A nanobody against a YlxR domain-containing protein

The target, from a YlxR domain-containing protein of Luteimicrobium subarcticum, has the sequence: MSYAPHESAPRTGSSGLPTSDDRRSQGPVGPAGPVRTCIGCRERVPRSDLVRLVVRQDGAPALVVDAACRMPGRGAWLHPRVRCLELAERRHAFTRALRHSGPLDTDDVRRFVAEHQE

The starting nanobody is: QVQLQESGGGLVQAGGSLRLSCAASGGTFRLFSMGWFRQAPGKEREFVAASAGSGRSTYYADSVRGRFTISRDNAKNTVYLEMNSLKPEDTAVYYCAASSLFTSRVSNPSEYDFWGQGTQVTVSS

Predicted complex (target, then binder):
């Protein structure tokens, strides 16, 4: 029993789901600025509502919050709230979107969400 | 681009207190991990304290735990280091630093992308 959401997703990457890659300067621009898709709830929202997550490989692989959007590499975008983090974890969305095999330490992201959840 | 400006350094007698401030401009201050480092002449820069996220997570080097307190005011984009019970070995240039990454690796200087120019703290015996 697996959940594989393909609705409205671009047809690239592991499942055709849109992944946020901020190496491009911007996604589609609406009235509130650039728009990104939350990897948890899959809603398209202003980028300012989301945080960028990347994998850091120096040591045990870990998911980190790239608050200034300065880290190179593939990223994912997430609402900083527990529900969205749990949805993404349950679907193994980080592994797929970030093209990362093996264990991935998410403690820093979980702590960030707990500190910044409104 | 984030800019950091330290203030509050100076000369103080052993046992005294100082409060350092670091004003940040540019970027999204509330999301950054903020740290204080210090460097004495002829020594490597060493970690002093860090405040991650909203300020709920704070970290201290063992040498300053119980004497120094880091705090932040996200409305003023400012991080503080209150230094009490100062010792001559606390004499150093103190640097404010900011990391665009939220990570538990707060004691490593390479984790910080932005640095202030430093403020001198001198503790006389």
């Amino acid at each position: 029993m697996s959940y594989a959401p393909h609705e409205s997703a671009p047809r690239t990457g592991s499942s055709g789901l849109p992944t946020s890659d901020d190496r491009r300067s911007q996604g589609p621009v609406g009235p509130a600025g650039p728009v990104r898709t939350c990897i948890g709830c899959r809603e398209r929202v202003p980028r300012s509502d989301l945080v960028r997550l990347v994998v850091r490989q120096d040591g045990a692989p870990a998911l980190v919050v790239d608050a200034a959007c300065r880290m190179p590499g593939r990223g994912a975008w997430l609402h900083p709230r527990v529900r969205c983090l749990e949805l993404a974890e349950r679907r193994h969305a980080f592994t797929r979107a970030l093209r990362h095999s093996g264990p991935l330490d998410t403690d820093d992201v979980r702590r960030f969400v707990a500190e910044h959840q409104e | 681009q984030v800019q950091l400006q330290e203030s509050g350094g100076g000369l103080v007698q052993a046992g005294g207190s100082l409060r350092l401030s670091c004003a940040a401009s540019g970027g999204t201050f509330r999301l950054f991990s903020m740290g204080w480092f210090r460097q004495a002449p002829g020594k490597e820069r060493e970690f002093v304290a860090a405040s991650a996220g909203s300020g709920r997570s704070t970290y201290y080097a063992d040498s300053v735990r119980g004497r120094f307190t880091i705090s932040r005011d996200n409305a003023k984009n400012t991080v503080y280091l209150e230094m009490n019970s100062l010792k001559p070995e606390d004499t150093a240039v103190y640097y404010c630093a900011a990391s665009s990454l939220f990570t538990s690796r707060v004691s490593n200087p390479s984790e910080y992308d932005f640095w202030g120019q430093g403020t001198q703290v001198t503790v006389s015996s």

The site spans the target's strand at Val65, the loop from Asp66 to Met71, and a helix bearing Asp108, Arg111, Phe112 and Glu115. At the outset, the binder's CDR1 lies against the loop and helix, CDR2 hydrogen-bonds to Glu115, and CDR3 pairs with the backbone of Val65 and Ala67. Residues are numbered sequentially along each chain, not by an antibody scheme.

All structures and changes in binding come from computation, not experiment. Each step mutates the reference, the best design so far, and is compared with it.

The first step combines Ala52Leu, Ser57Asn, Phe102Leu and Ser104Asp, and is predicted to diminish binding. No reliable pose emerges. In the reference, binder Phe102 sits among target Val65, Asp108, Arg111 and Phe112, a space leucine may fill less well. The backbone of binder Ser104 bonds to target Asp108, so an aspartate there could be repelled.

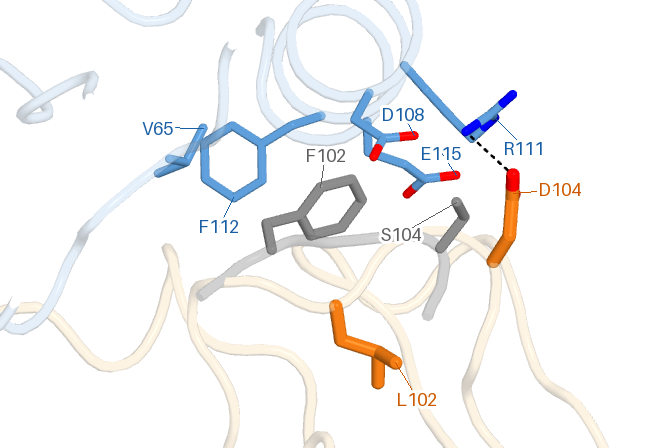
Phe102Leu and Ser104Asp, with old side chains gray, new ones orange, and target residues including Val65, Asp108 and Phe112 blue. In every panel, a dashed line is a polar contact in that particular model; the text follows the consensus of the predictions, so the two can differ.

Leu31Phe with Phe114Ile is predicted to boost binding greatly. Binder Leu31 touches target Ala67 and Phe112, whereas Phe31, in a shifted pose, meets Leu50, Val51, Pro80, Phe112 and His116. A broad, rigid ring plausibly suits this largely nonpolar patch. Binder Arg30 gains a hydrogen bond to the target's Ser48 backbone, and Ile114 grazes target Arg70 where Phe114 had no lasting contact. The credit cannot be divided, and both mutations enter the reference.

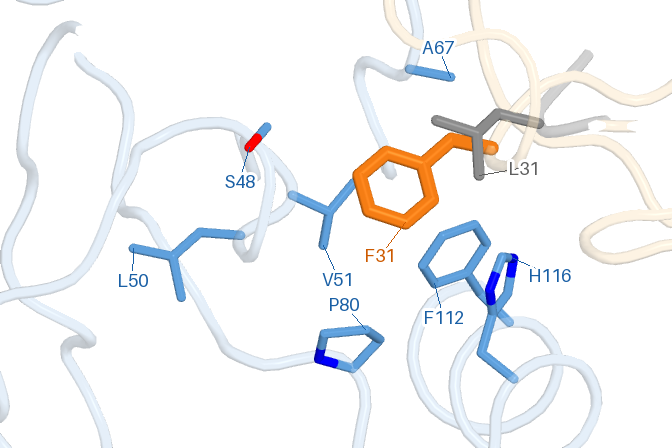
Leu31Phe with target Leu50, Val51, Pro80, Phe112 and His116.

Next come Arg30Lys, Phe31Met, Ser57Thr and Tyr59Ser, which diminish predicted binding. The binder's Met31 reaches only Val51 and Phe112 of the target patch, and Lys30 lacks the bond to target Ser48. Binder Thr57 keeps a hydroxyl and the bonds to target Glu115, so the CDR1 losses seem the likelier cause.

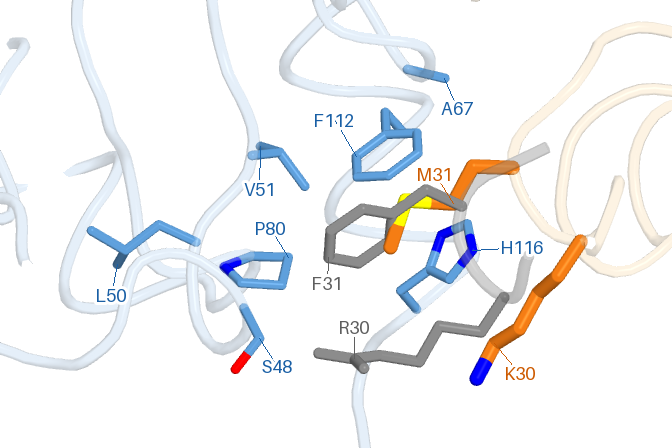
Phe31Met and Arg30Lys with target Ser48, Val51 and Phe112.

Pairing Phe32Tyr with the reversion Ile114Phe is expected to diminish binding sharply. In the reference, binder Phe32 rests on target Ala67 and Ala68, while Ile114 only brushes Arg70. The variant cannot be placed with confidence, and these modest contacts do not explain so large a loss.

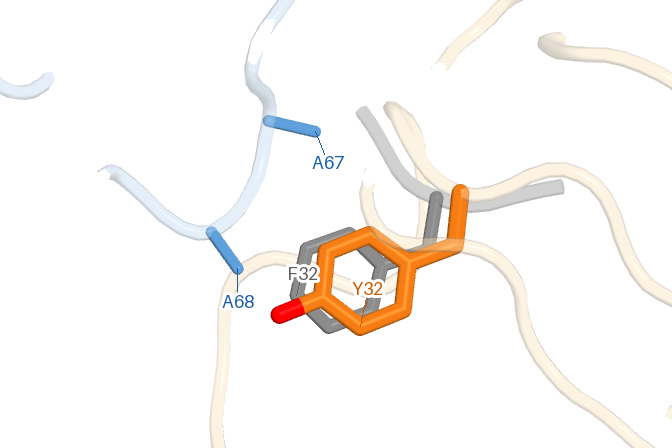
Phe32Tyr with target Ala67 and Ala68.

With Phe31Leu and Asp113Gly, modelled binding diminishes. Binder Leu31 leaves the nonpolar patch for target Ala67, and glycine removes the salt bridge between binder Asp113 and target Arg70. The bond from binder Arg30 to target Ser48 also goes, suggesting that the ring helps position its neighbour.

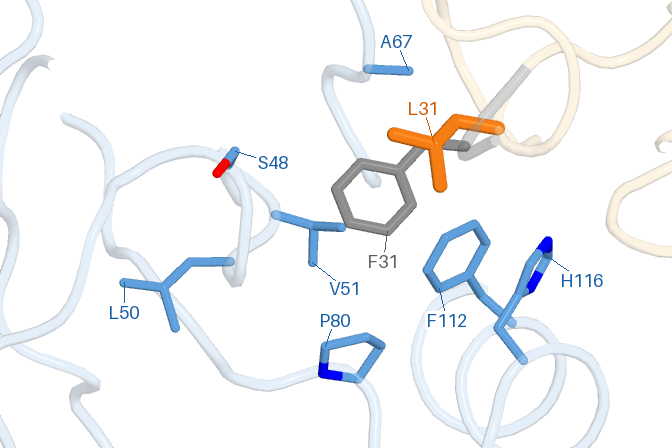
Phe31Leu with target Leu50, Val51, Ala67 and Phe112.

Gly53His, Ser54Gln, Ser100Tyr and Asp113Trp together are predicted to diminish binding greatly. The larger side chains do find partners: binder His53 bonds to target His116, Tyr100 lies on Ala68 and Arg70, and Trp113 trades the salt bridge for contact with Met71. However, the pose shifts and binder Phe31 loses target Leu50 and Val51. The added bulk may pull CDR1 from its seat.

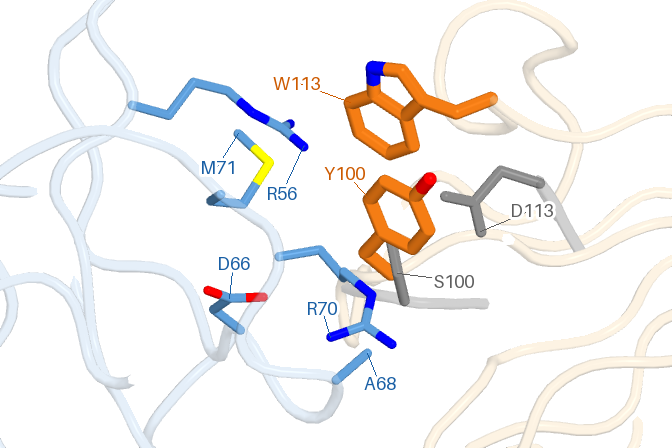
Ser100Tyr and Asp113Trp with target Ala68, Arg70 and Met71.

Ser33Thr, Ala52Thr, Ser99Leu and Asn108Arg give a large predicted boost, and all are carried forward. Binder Ala52 scarcely reaches target Glu115, but Thr52 lies against it and forms a hydrogen bond, a natural pairing of hydroxyl and carboxylate. Binder Ser54 also gains a bond to this glutamate. The binder's Leu99 just grazes target Ala67, and positions 33 and 108 still make no stable contact. The bonds to Glu115 are the most visible explanation, though no mutation is tested alone.

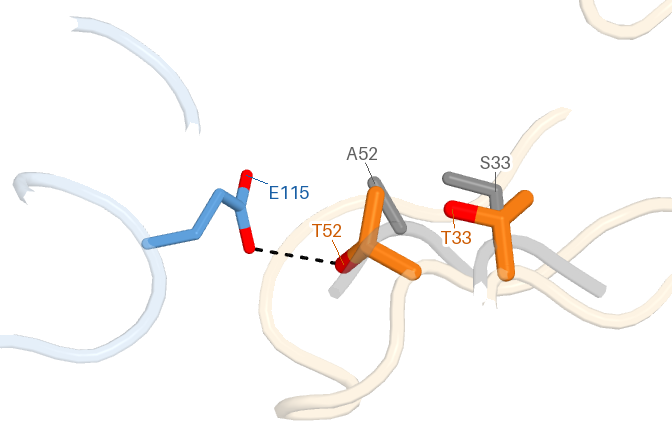
Ala52Thr and Ser33Thr with target Glu115.

The following step introduces Phe31Tyr, Leu99Ser, Arg108Thr and Ile114Phe, and predicted binding diminishes steeply. There is no dependable pose to inspect. A hydroxyl on binder residue 31 may be costly to bury near target Leu50 and Val51, but replacing binder Ile114, which now rests on target Arg70, could also matter, as could the other mutations.

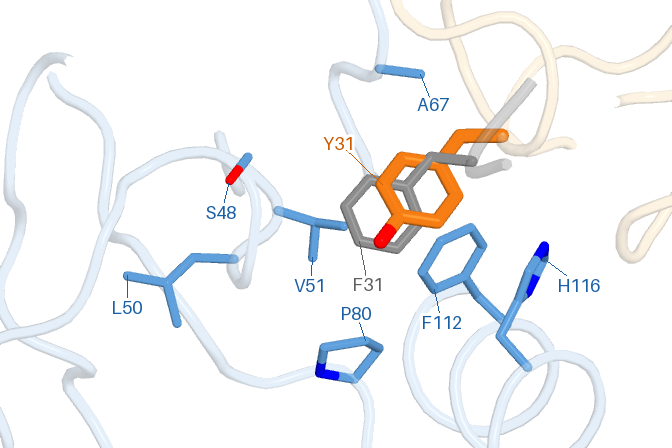
Phe31Tyr with target Leu50, Val51, Pro80 and Phe112.

Phe31Met plus Asp113Glu is computed to diminish binding markedly. Binder Glu113 preserves the salt bridge to target Arg70, but the pose moves and Met31 abandons the nonpolar patch for target Ala67 and Ala68. A flexible hydrophobic chain appears to be a poor substitute for the ring.

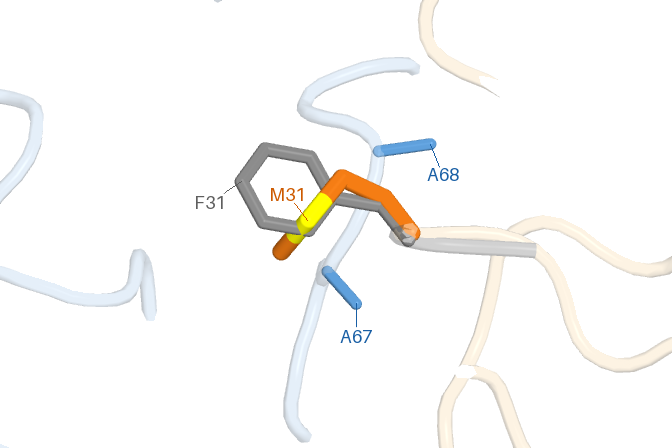
Phe31Met with target Ala67 and Ala68, the old binder laid onto the new pose.

Phe32Tyr, Leu101Ile, Asp113Leu and Ile114Trp leave predicted binding about the same, and the reference stands. Binder Tyr32 keeps both target alanines, and Ile101 retains target Met71 while exchanging Asp66 for Val64. Binder Leu113 forfeits the salt bridge, a loss that Trp114 may offset by covering target Ala68 as well as Arg70. Tyrosine at 32 is thus tolerable in this setting, which casts suspicion on Ile114Phe in their earlier pairing.

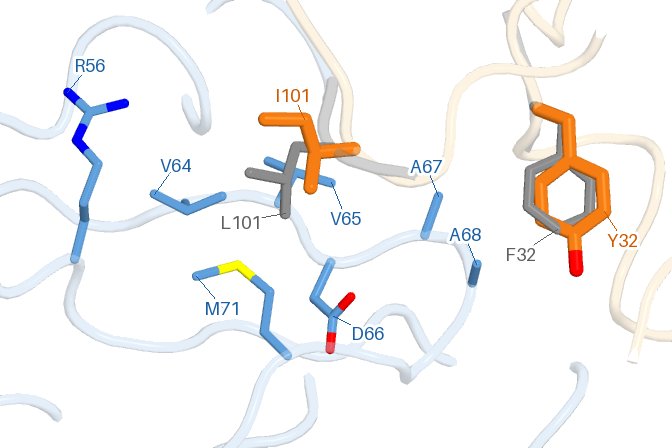
Leu101Ile and Phe32Tyr with target Val64, Ala67, Ala68 and Met71.

Asp113Asn and Ile114Leu are predicted to diminish binding. Both new side chains touch target Arg70, but neutral asparagine cannot form a salt bridge. The lost charge may matter here because leucine, unlike tryptophan, adds no new partner in return.

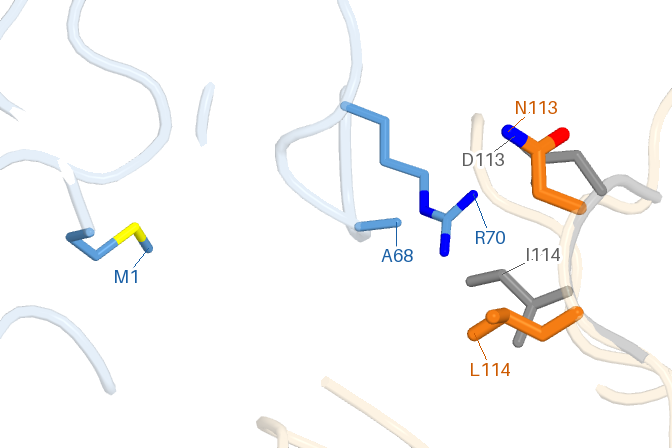
Ile114Leu and Asp113Asn with target Ala68 and Arg70.

Gly26Asn with Phe32Ile boosts modelled binding, and this variant becomes the reference. Binder Ile32 contacts target Ala67 and Ala68 just as phenylalanine does, while position 26 has no persistent contact before or after. The gains appear in CDR2, where the backbones of Ser54 and Ser57 bond to target His116 and Glu115 respectively. The effect may therefore be indirect.

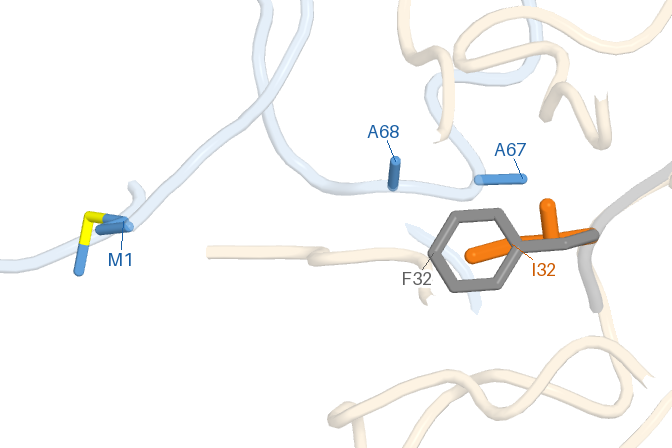
Phe32Ile with target Ala67 and Ala68.

After Ser57Glu and Leu101Phe, binding is predicted to diminish. Binder Glu57 replaces hydrogen bonds to target Glu115 with a nearby negative charge, which probably repels it. Binder Phe101 touches target Val64 instead of Asp66 and Met71, and the binder's Ser100 loses a hydrogen bond to target Arg70. Either mutation could be responsible.

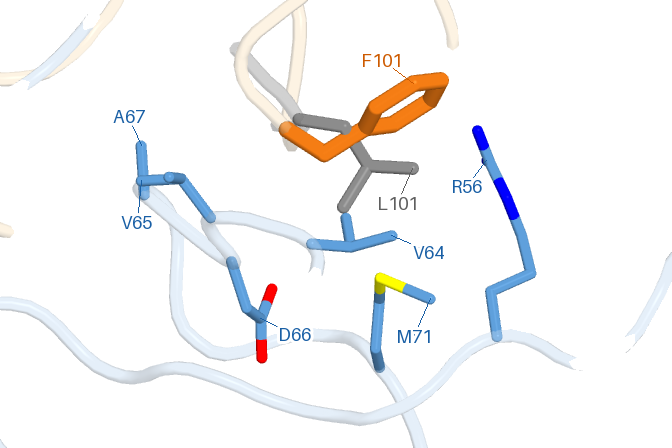
Leu101Phe with target Val64, Asp66 and Met71.

Combining Phe31Leu and Ile32Tyr strongly diminishes computed binding. Binder Leu31 keeps only Phe112 of the target patch, and Tyr32 keeps Ala68 but not Ala67. Hydrogen bonds from binder Arg30 and Ser54 are lost too, again suggesting that the ring at 31 supports contacts beyond its own.

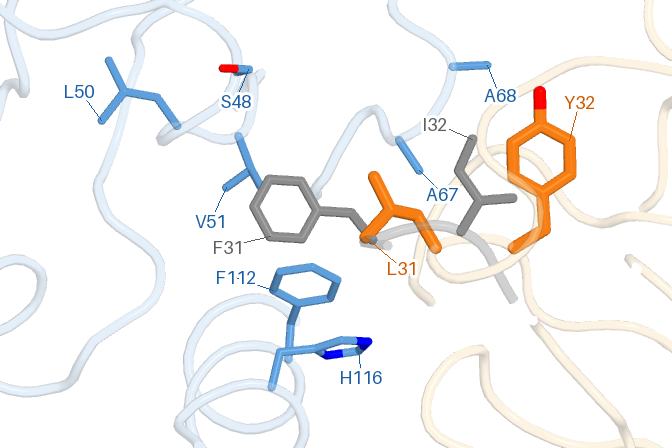
Phe31Leu and Ile32Tyr with target Leu50, Val51, Ala68 and Phe112.

Ile32Thr, Thr52Val, Phe102Trp and Ile114Leu are expected to diminish binding greatly. Without a trustworthy pose, the reasons are tentative. Valine lacks the hydroxyl that binder Thr52 offers target Glu115, and tryptophan may be too large for the place of binder Phe102 among target Val65, Arg111, Phe112 and His116.

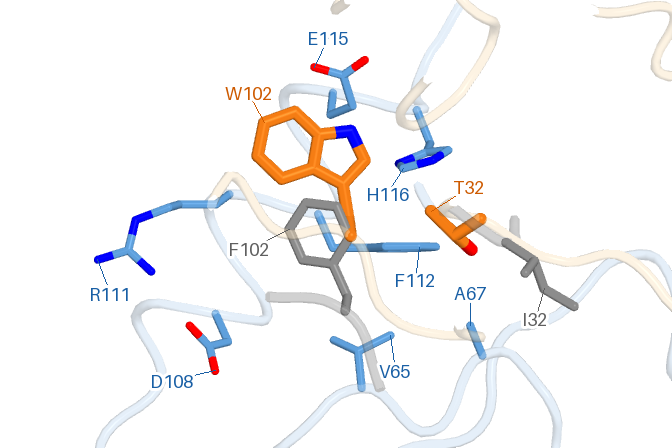
Phe102Trp and Ile32Thr with target Val65, Ala67, Arg111 and Phe112, the variant laid onto the earlier design's pose.

The best design carries Gly26Asn, Leu31Phe, Phe32Ile, Ser33Thr, Ala52Thr, Ser99Leu, Asn108Arg and Phe114Ile. It is predicted to bind far better than the start, through a confidently modelled interface. Its sequence is: QVQLQESGGGLVQAGGSLRLSCAASNGTFRFITMGWFRQAPGKEREFVAASTGSGRSTYYADSVRGRFTISRDNAKNTVYLEMNSLKPEDTAVYYCAALSLFTSRVSRPSEYDIWGQGTQVTVSS

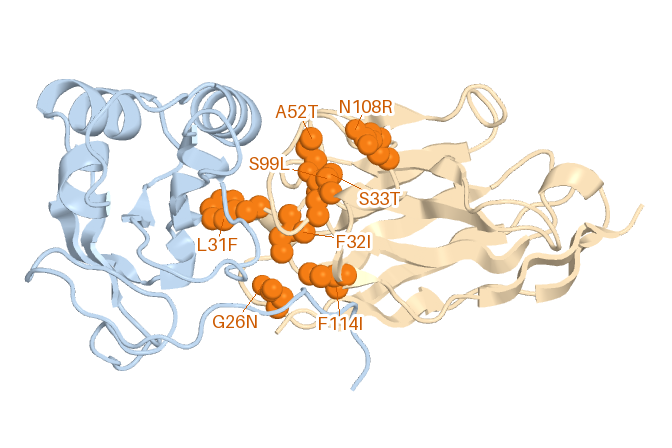
The final complex, with the target pale blue, the binder pale orange, and side chains that differ from the start as orange spheres.

The predictions favor phenylalanine at binder position 31, against target Leu50, Val51, Pro80 and Phe112. They also favor small hydroxyl side chains at binder 52, 54 and 57, around target Glu115. In CDR3, Ser100 and Phe102 pair with the target backbone, and the Phe102 ring lies between strand and helix. Binder Ile32 suits the target's Ala67 and Ala68, while binder Asp113 and Ile114 suit its Arg70, although that salt bridge appears replaceable.

Because the mutations come in groups, what to avoid is inferred: leucine, methionine or tyrosine at binder 31, replacement of Phe102, phenylalanine at 114, combined bulk at 53, 54 and 100, and acidic side chains facing target Asp108 or Glu115.